Scientist: The target is a cupin from Bifidobacterium breve: MPVSPIISRYDGEGLQAGYRNDKWVVCIKNWKPDNDLDGLKHLEIHHQTDEQFILISGKAILITAEITEDNGFDLKLTKLEPGVLYTVPVDGWFFTILEKETKMMIIQDSGCTAENSEYRDLNEAELNLIRAQTRELFS

The starting binder is a nanobody: QVQLVESGGGLVQVGGSLRLSCVVSGSTLILGRRGWYRQAPGKRREMVADIKSNGRTKYAGSVKGRFTISRDNAKKTSYLQMNNVKPEDTGVYYCRLLSRGPYWGQGTQVTVSS

How does it sit, numbering each chain sequentially rather than by an antibody scheme?

Colleague: All the structures and binding effects here are computed predictions, not measurements. In the binder's CDR1 loop, Leu29, Leu31 and Arg33 meet the target. In CDR2, Lys52 and Asn54 rest on target Val90, Ser53 hydrogen-bonds to target Asp91, and Arg56 forms a salt bridge with target Asp50. CDR3 lies against target Ile67, Asn71, Glu118 and Arg120. This design is our first reference.

Scientist: Say we engineer p.Ser53Val, p.Ser99Tyr and p.Pro102Asp into the binder. Ser53 contacts target His47 and Asp91, Ser99 grazes the target, and Pro102 rests on target Ile67 and Asn71. Gain, loss, or no real change in predicted binding?

Colleague: Loss. The variant has no reliable placement. Valine lacks the hydroxyl that can bond to target Asp91, which may matter, but the mutations aren't separated.

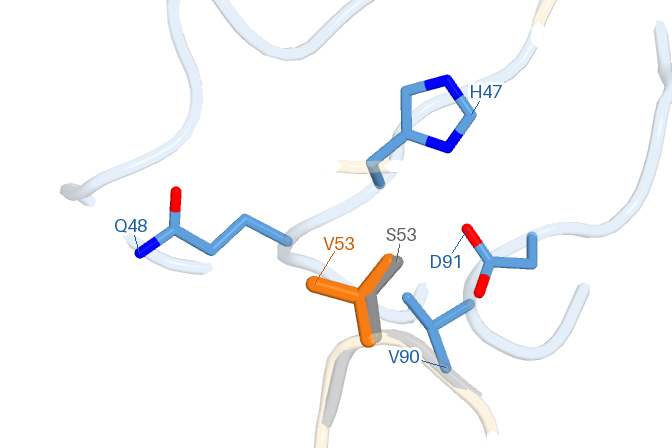
The p.Ser53Val variant is laid onto the earlier pose, with the old side chain gray, the new one orange, and target His47, Gln48, Val90 and Asp91 blue. Only one of the repeated predictions is pictured each time, with dashes for its possible hydrogen bonds; the text counts only contacts that most of the models share.

Scientist: Binder Leu31 lies against target His47 and Gln48, Leu98 against target Ile67, and Gly101 skims the surface. Do p.Leu31Ala, p.Leu98Phe and p.Gly101Met make it stickier?

Colleague: No, about equally sticky in the prediction. Ala31 and Phe98 make only glancing contact, and Met101 nothing lasting. Binder Arg100 loses its salt bridge to target Glu118, but binder Ser99 gains a hydrogen bond there, perhaps compensating.

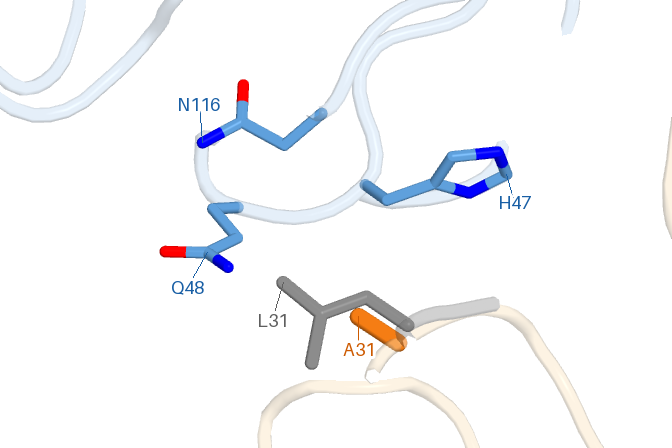
Mutation p.Leu31Ala is shown with target His47, Gln48 and Asn116.

Scientist: Binder Gly32 brushes target His47 and Asp91. Does p.Gly32Leu, with p.Leu98Met and p.Gly101Leu near target Ile67, sacrifice binding strength?

Colleague: Yes, predicted strength is sacrificed, and no dependable binding arrangement emerges. Leucine might crowd the space at position 32, though any of the three could be responsible.

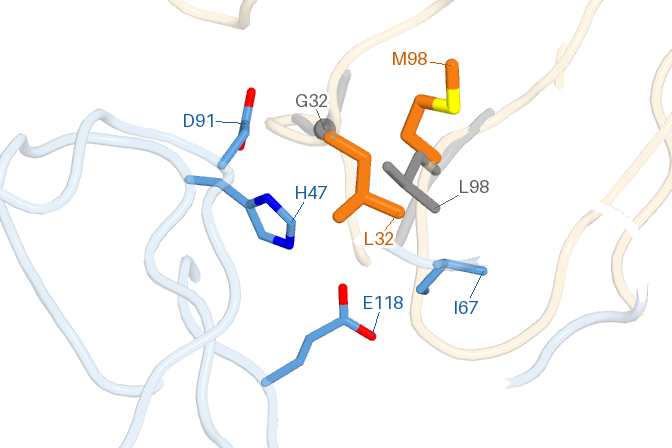
Mutations p.Gly32Leu and p.Leu98Met are laid onto the earlier pose beside target His47, Ile67, Asp91 and Glu118.

Scientist: Binder Ser99 lightly touches target His47, Ile67, Trp93 and Glu118. Say we introduce p.Ser99Arg alone. Gain, loss, or no real change?

Colleague: A predicted loss, with the binder's placement uncertain. Arginine could in principle pair with the glutamate, but it probably needs more room than this enclosed spot offers.

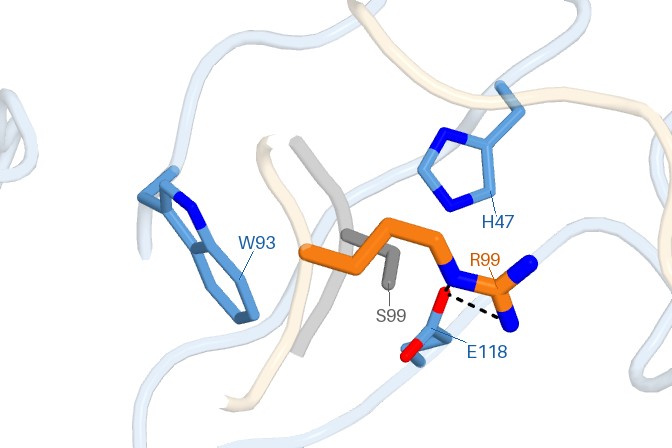
Mutation p.Ser99Arg is shown with target His47, Trp93 and Glu118.

Scientist: Binder Leu98 and Pro102 both lean on target Ile67. Do p.Leu98Phe and p.Pro102His make the binder stickier?

Colleague: No, it is predicted to be less sticky, and it doesn't settle into a clear position. Two aromatic rings may fit poorly around that isoleucine.

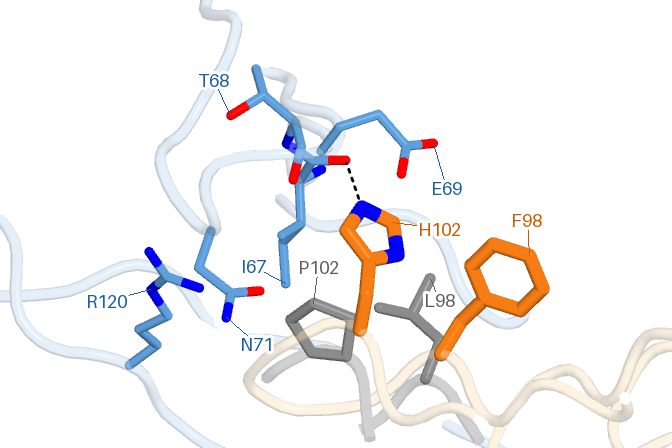
Mutations p.Pro102His and p.Leu98Phe appear with target Ile67, Glu69, Asn71 and Arg120.

Scientist: Binder Gly101 only skims target Ile67, Asn71 and Arg120. Does p.Gly101Tyr sacrifice strength?

Colleague: No, predicted strength improves greatly, and this becomes the reference. Tyr101 lies against target Arg120, and an aromatic face suits arginine's flat, charged group, which likely explains the gain. Binder Arg45 also gains a salt bridge to target Glu69, while binder Arg96 and the Pro102 backbone hydrogen-bond to target Asn71. Some contacts go, including binder Leu29's with target Glu118.

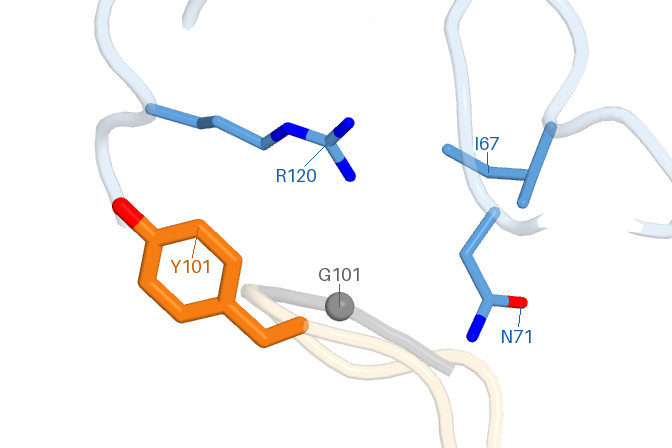
Mutation p.Gly101Tyr is shown with target Ile67, Asn71 and Arg120.

Scientist: Binder Asn54 rests on target Val90. Say we add p.Asn54Ile. Gain, loss, or no real change?

Colleague: No real change in predicted binding, so the reference stays. Ile54 touches target Gln48 as well as Val90, and binder Lys52 bonds to the target's Val90 backbone. The extra contacts bring no evident benefit.

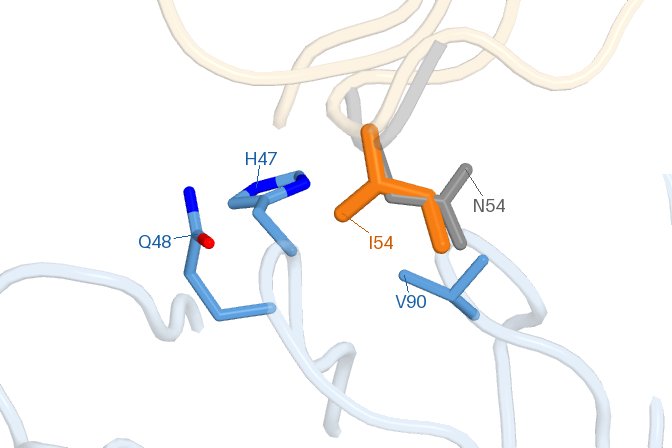
Mutation p.Asn54Ile is shown with target His47, Gln48 and Val90.

Scientist: Binder Arg33 pairs with target Glu66 and touches Asp91. Binder Pro102 contacts target Ile67 and Asn71. Do p.Arg33Ile and p.Pro102Leu make it stickier?

Colleague: Yes, stickier by prediction, and both enter the reference. Ile33 still touches target Asp91, while Leu102 lies along target Glu69 and keeps the backbone bond to Asn71. The salt bridges to target Glu66 and Glu69 disappear, as do binder Arg96's hydrogen bonds. Nonpolar packing may be worth more here than those polar links, though neither mutation can be credited alone.

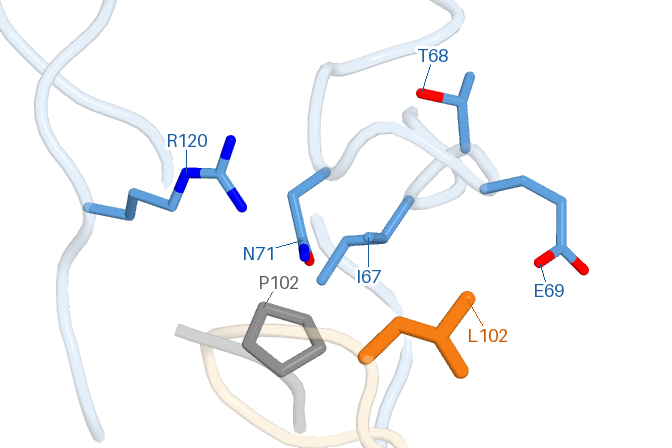
Mutation p.Pro102Leu is shown with target Ile67, Thr68, Glu69 and Asn71.

Scientist: Now binder Leu31 touches target His47 and Asn116, Tyr101 target Asn71 and Arg120, and Leu102 target Glu69. Do p.Leu31Met, p.Tyr101Phe and p.Leu102Arg sacrifice strength?

Colleague: Yes, a great deal of predicted strength. Met31 has no lasting contact, Phe101 keeps the ring's partners, and Arg102 shifts from target Glu69 to Ile67. The cost could lie in the lost leucine contacts or the missing tyrosine hydroxyl.

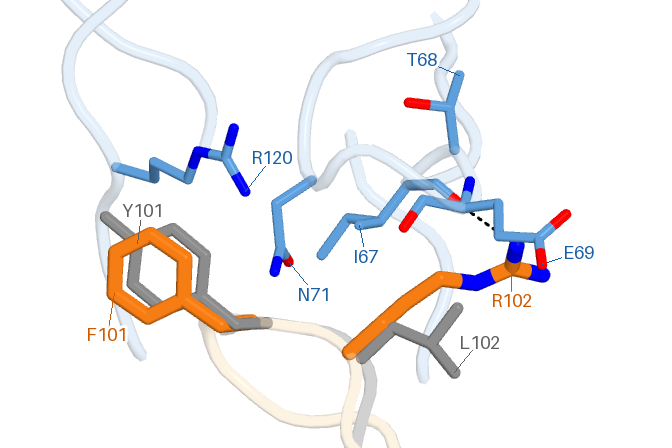
Mutations p.Leu102Arg and p.Tyr101Phe appear with target Ile67, Glu69, Asn71 and Arg120.

Scientist: Binder Leu29 and Ile30 have no stable partners, while Leu31 meets target His47 and Asn116. Say we engineer p.Leu29Asn, p.Ile30Ser and p.Leu31Gly. Gain, loss, or no real change?

Colleague: A predicted gain, and all three join the reference. Asn29 hydrogen-bonds to the target's Glu115 backbone and touches Glu118. Ser30 stays free, and Gly31 only grazes target His47, but the binder's Gly32 backbone now bonds to that histidine. A more flexible, polar loop may fit this polar surface better.

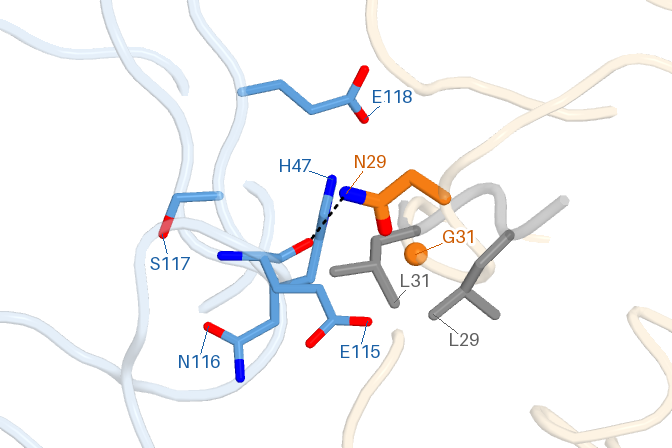
Mutations p.Leu29Asn and p.Leu31Gly appear with target His47, Glu115, Asn116 and Glu118, the old binder laid onto the new pose.

Scientist: Binder Ile33 touches target Asp91, Lys52 touches target Val90, and Ser99's backbone bonds to target Trp93. Do p.Ile33Lys, p.Lys52Tyr and p.Ser99Trp make it stickier?

Colleague: No, far less sticky in the prediction. Lys33 and Tyr52 keep those partners, but Trp99 trades the bond to target Trp93 for one to Glu118. Binder Arg100 also stops resting on target Trp93 and Arg120, so bulk at 99 may displace CDR3.

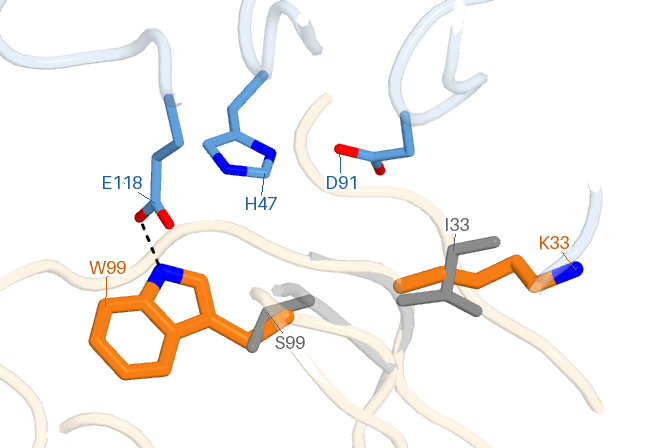
Mutations p.Ser99Trp and p.Ile33Lys appear with target His47, Asp91 and Glu118.

Scientist: Binder Arg100 lies against target Trp93 and Arg120, pairs with Glu118 and bonds to the Tyr119 backbone. Binder Lys58 has no regular partner. Do p.Lys58Glu and p.Arg100Tyr sacrifice strength?

Colleague: No, predicted strength is preserved, and the reference stands. Glu58 remains unengaged. Tyr100 keeps the packing and a backbone hydrogen bond with target Arg120, which may suffice without the salt bridge.

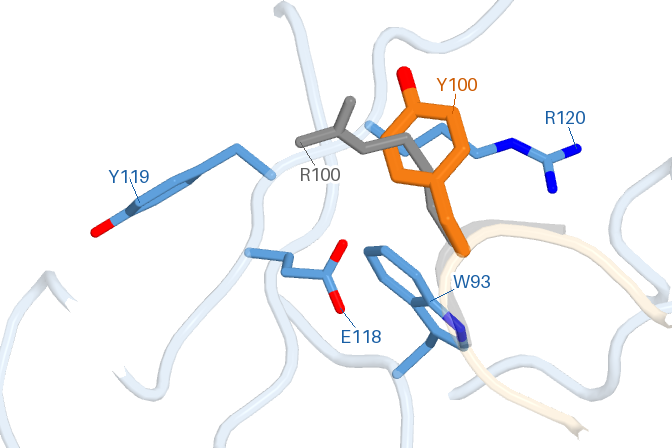
Mutation p.Arg100Tyr is shown with target Trp93, Glu118, Tyr119 and Arg120.

Scientist: Say we pair p.Arg100Tyr with p.Arg34Tyr, at a CDR1 position without lasting target contact. Gain, loss, or no real change?

Colleague: No real change is predicted, and neither is kept. Tyr34 finds no partner, and Tyr100 again holds target Arg120. Position 34 probably contributes little directly.

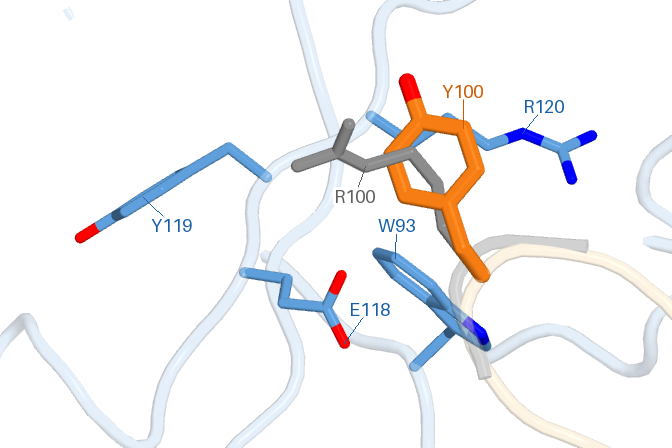
This variant's p.Arg100Tyr appears with target Trp93, Glu118, Tyr119 and Arg120.

Scientist: Back to binder Ser99, with its backbone bond to target Trp93. Does p.Ser99Tyr alone make the binder stickier?

Colleague: No, it is predicted to be far less sticky. Tyr99 loses that bond and engages target Glu118, while binder Asn29 loses its bond to the target's Glu115 backbone. As with arginine and tryptophan, the side chain seems too large, and new hydrogen bonds don't make up for it.

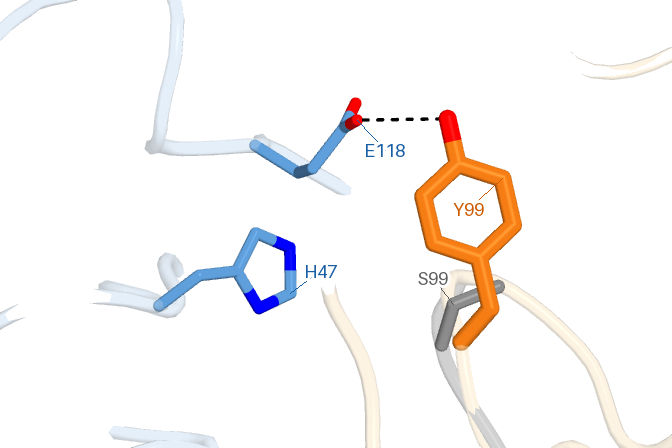
Mutation p.Ser99Tyr is shown with target His47 and Glu118.

Scientist: Binder Asn29 contacts target Glu115 and Glu118, Ile33 target Asp91, and Tyr101 target Asn71 and Arg120. Do p.Asn29Leu, p.Ile33Lys and p.Tyr101Ser sacrifice strength?

Colleague: Yes, computed strength is sacrificed. Leu29 touches target Glu118 but loses the hydrogen bond to Glu115, while Lys33 and Ser101 hardly reach their partners. Removing the ring at 101 plausibly contributes, given what adding it does.

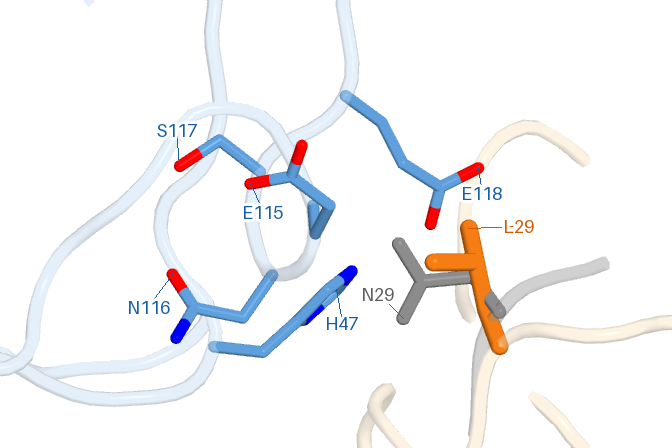
Mutation p.Asn29Leu is shown with target His47, Glu115, Asn116 and Glu118.

Scientist: Binder Asn54 sits on target Val90, and Leu98 on target Ile67. Say we introduce p.Asn54Met and p.Leu98Phe. Gain, loss, or no real change?

Colleague: A predicted loss. Met54 additionally reaches target Gln48 and Thr49, and Phe98 reaches target Glu66 and Trp93, while binder Arg100 leaves that tryptophan. The ring may intrude there, but the contacts don't clearly explain the result.

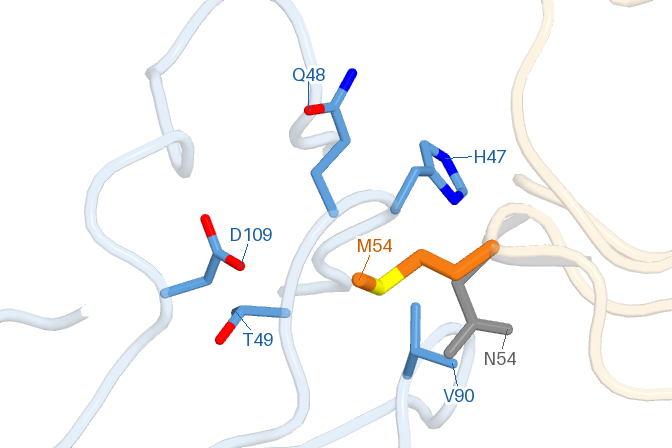
Mutation p.Asn54Met is shown with target His47, Gln48, Thr49 and Val90.

Scientist: Does p.Arg100Tyr by itself, replacing the arginine paired with target Glu118, make the binder stickier?

Colleague: No, about equally sticky as modelled, so arginine stays. Tyr100 retains the packing and backbone bond with target Arg120, suggesting again that the charge is dispensable.

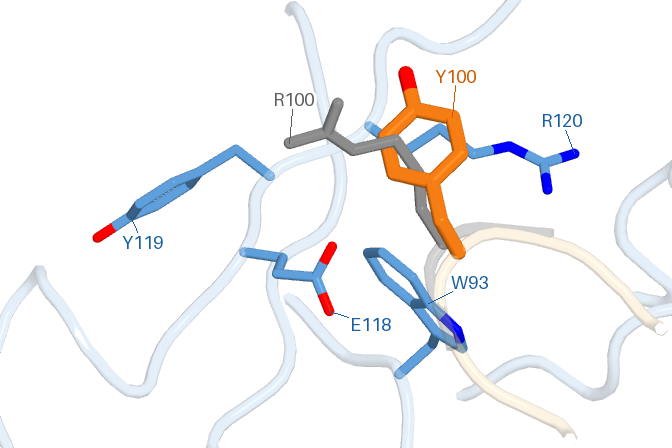
The single mutation p.Arg100Tyr appears with target Trp93, Glu118, Tyr119 and Arg120.

Scientist: Binder Ser53 bonds to target Asp91, Arg100 spans target Glu118 to Arg120, and Leu102 meets target Glu69 and Asn71. Do p.Ser53Asn, p.Arg100Trp and p.Leu102His sacrifice strength?

Colleague: Yes, predicted strength falls sharply, and no trustworthy placement remains. Reshaping these contact points in CDR2 and CDR3 together may spoil the fit, but the individual effects are unknown.

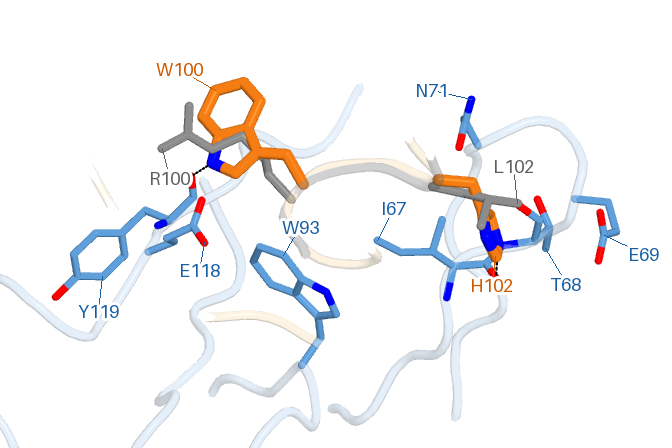
Mutations p.Arg100Trp and p.Leu102His appear with target Glu69, Asn71, Trp93, Glu118 and Tyr119.

Scientist: Which design comes out best overall?

Colleague: The one carrying p.Leu29Asn, p.Ile30Ser, p.Leu31Gly, p.Arg33Ile, p.Gly101Tyr and p.Pro102Leu. It is predicted to bind far better than the start, with a confidently modelled interface.

Its sequence is: QVQLVESGGGLVQVGGSLRLSCVVSGSTNSGGIRGWYRQAPGKRREMVADIKSNGRTKYAGSVKGRFTISRDNAKKTSYLQMNNVKPEDTGVYYCRLLSRYLYWGQGTQVTVSS

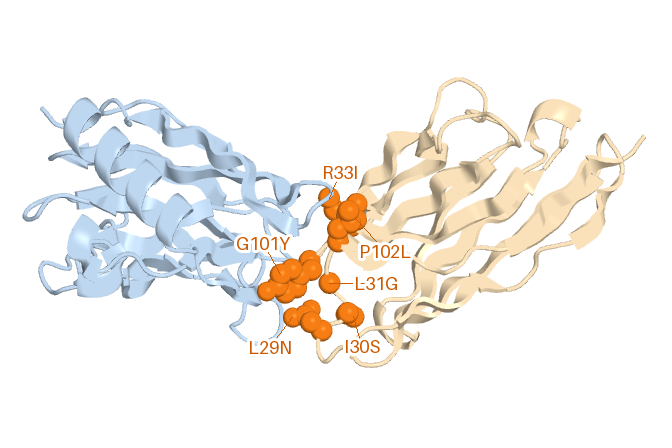
The final complex shows the target in pale blue and the binder in pale orange, with side chains that differ from the start as orange spheres.

Scientist: So what does this target want from a binder?

Colleague: The predictions most clearly favor tyrosine at binder position 101, against target Arg120 and Asn71. Nearby, they favor a small serine at 99, its backbone bonded to target Trp93, and leucines at 98 and 102 on target Ile67 and Glu69. Position 100 accepts arginine or tyrosine, both holding target Arg120.

In CDR1, they favor Asn29, Ser30 and Gly31 as a group, with the loop hydrogen-bonded to target Glu115 and His47. Ile33, on target Asp91, is favored in combination with Leu102. CDR2 keeps Ser53 bonded to target Asp91, Lys52 and Asn54 on target Val90, and Arg56 paired with target Asp50, although isoleucine also serves at 54 and no variant tests 56.

Above all, the predictions argue against bulky side chains at 99. Replacing Ser53, or putting histidine or a charged residue at 102, also looks risky, though that evidence comes only from combined mutations.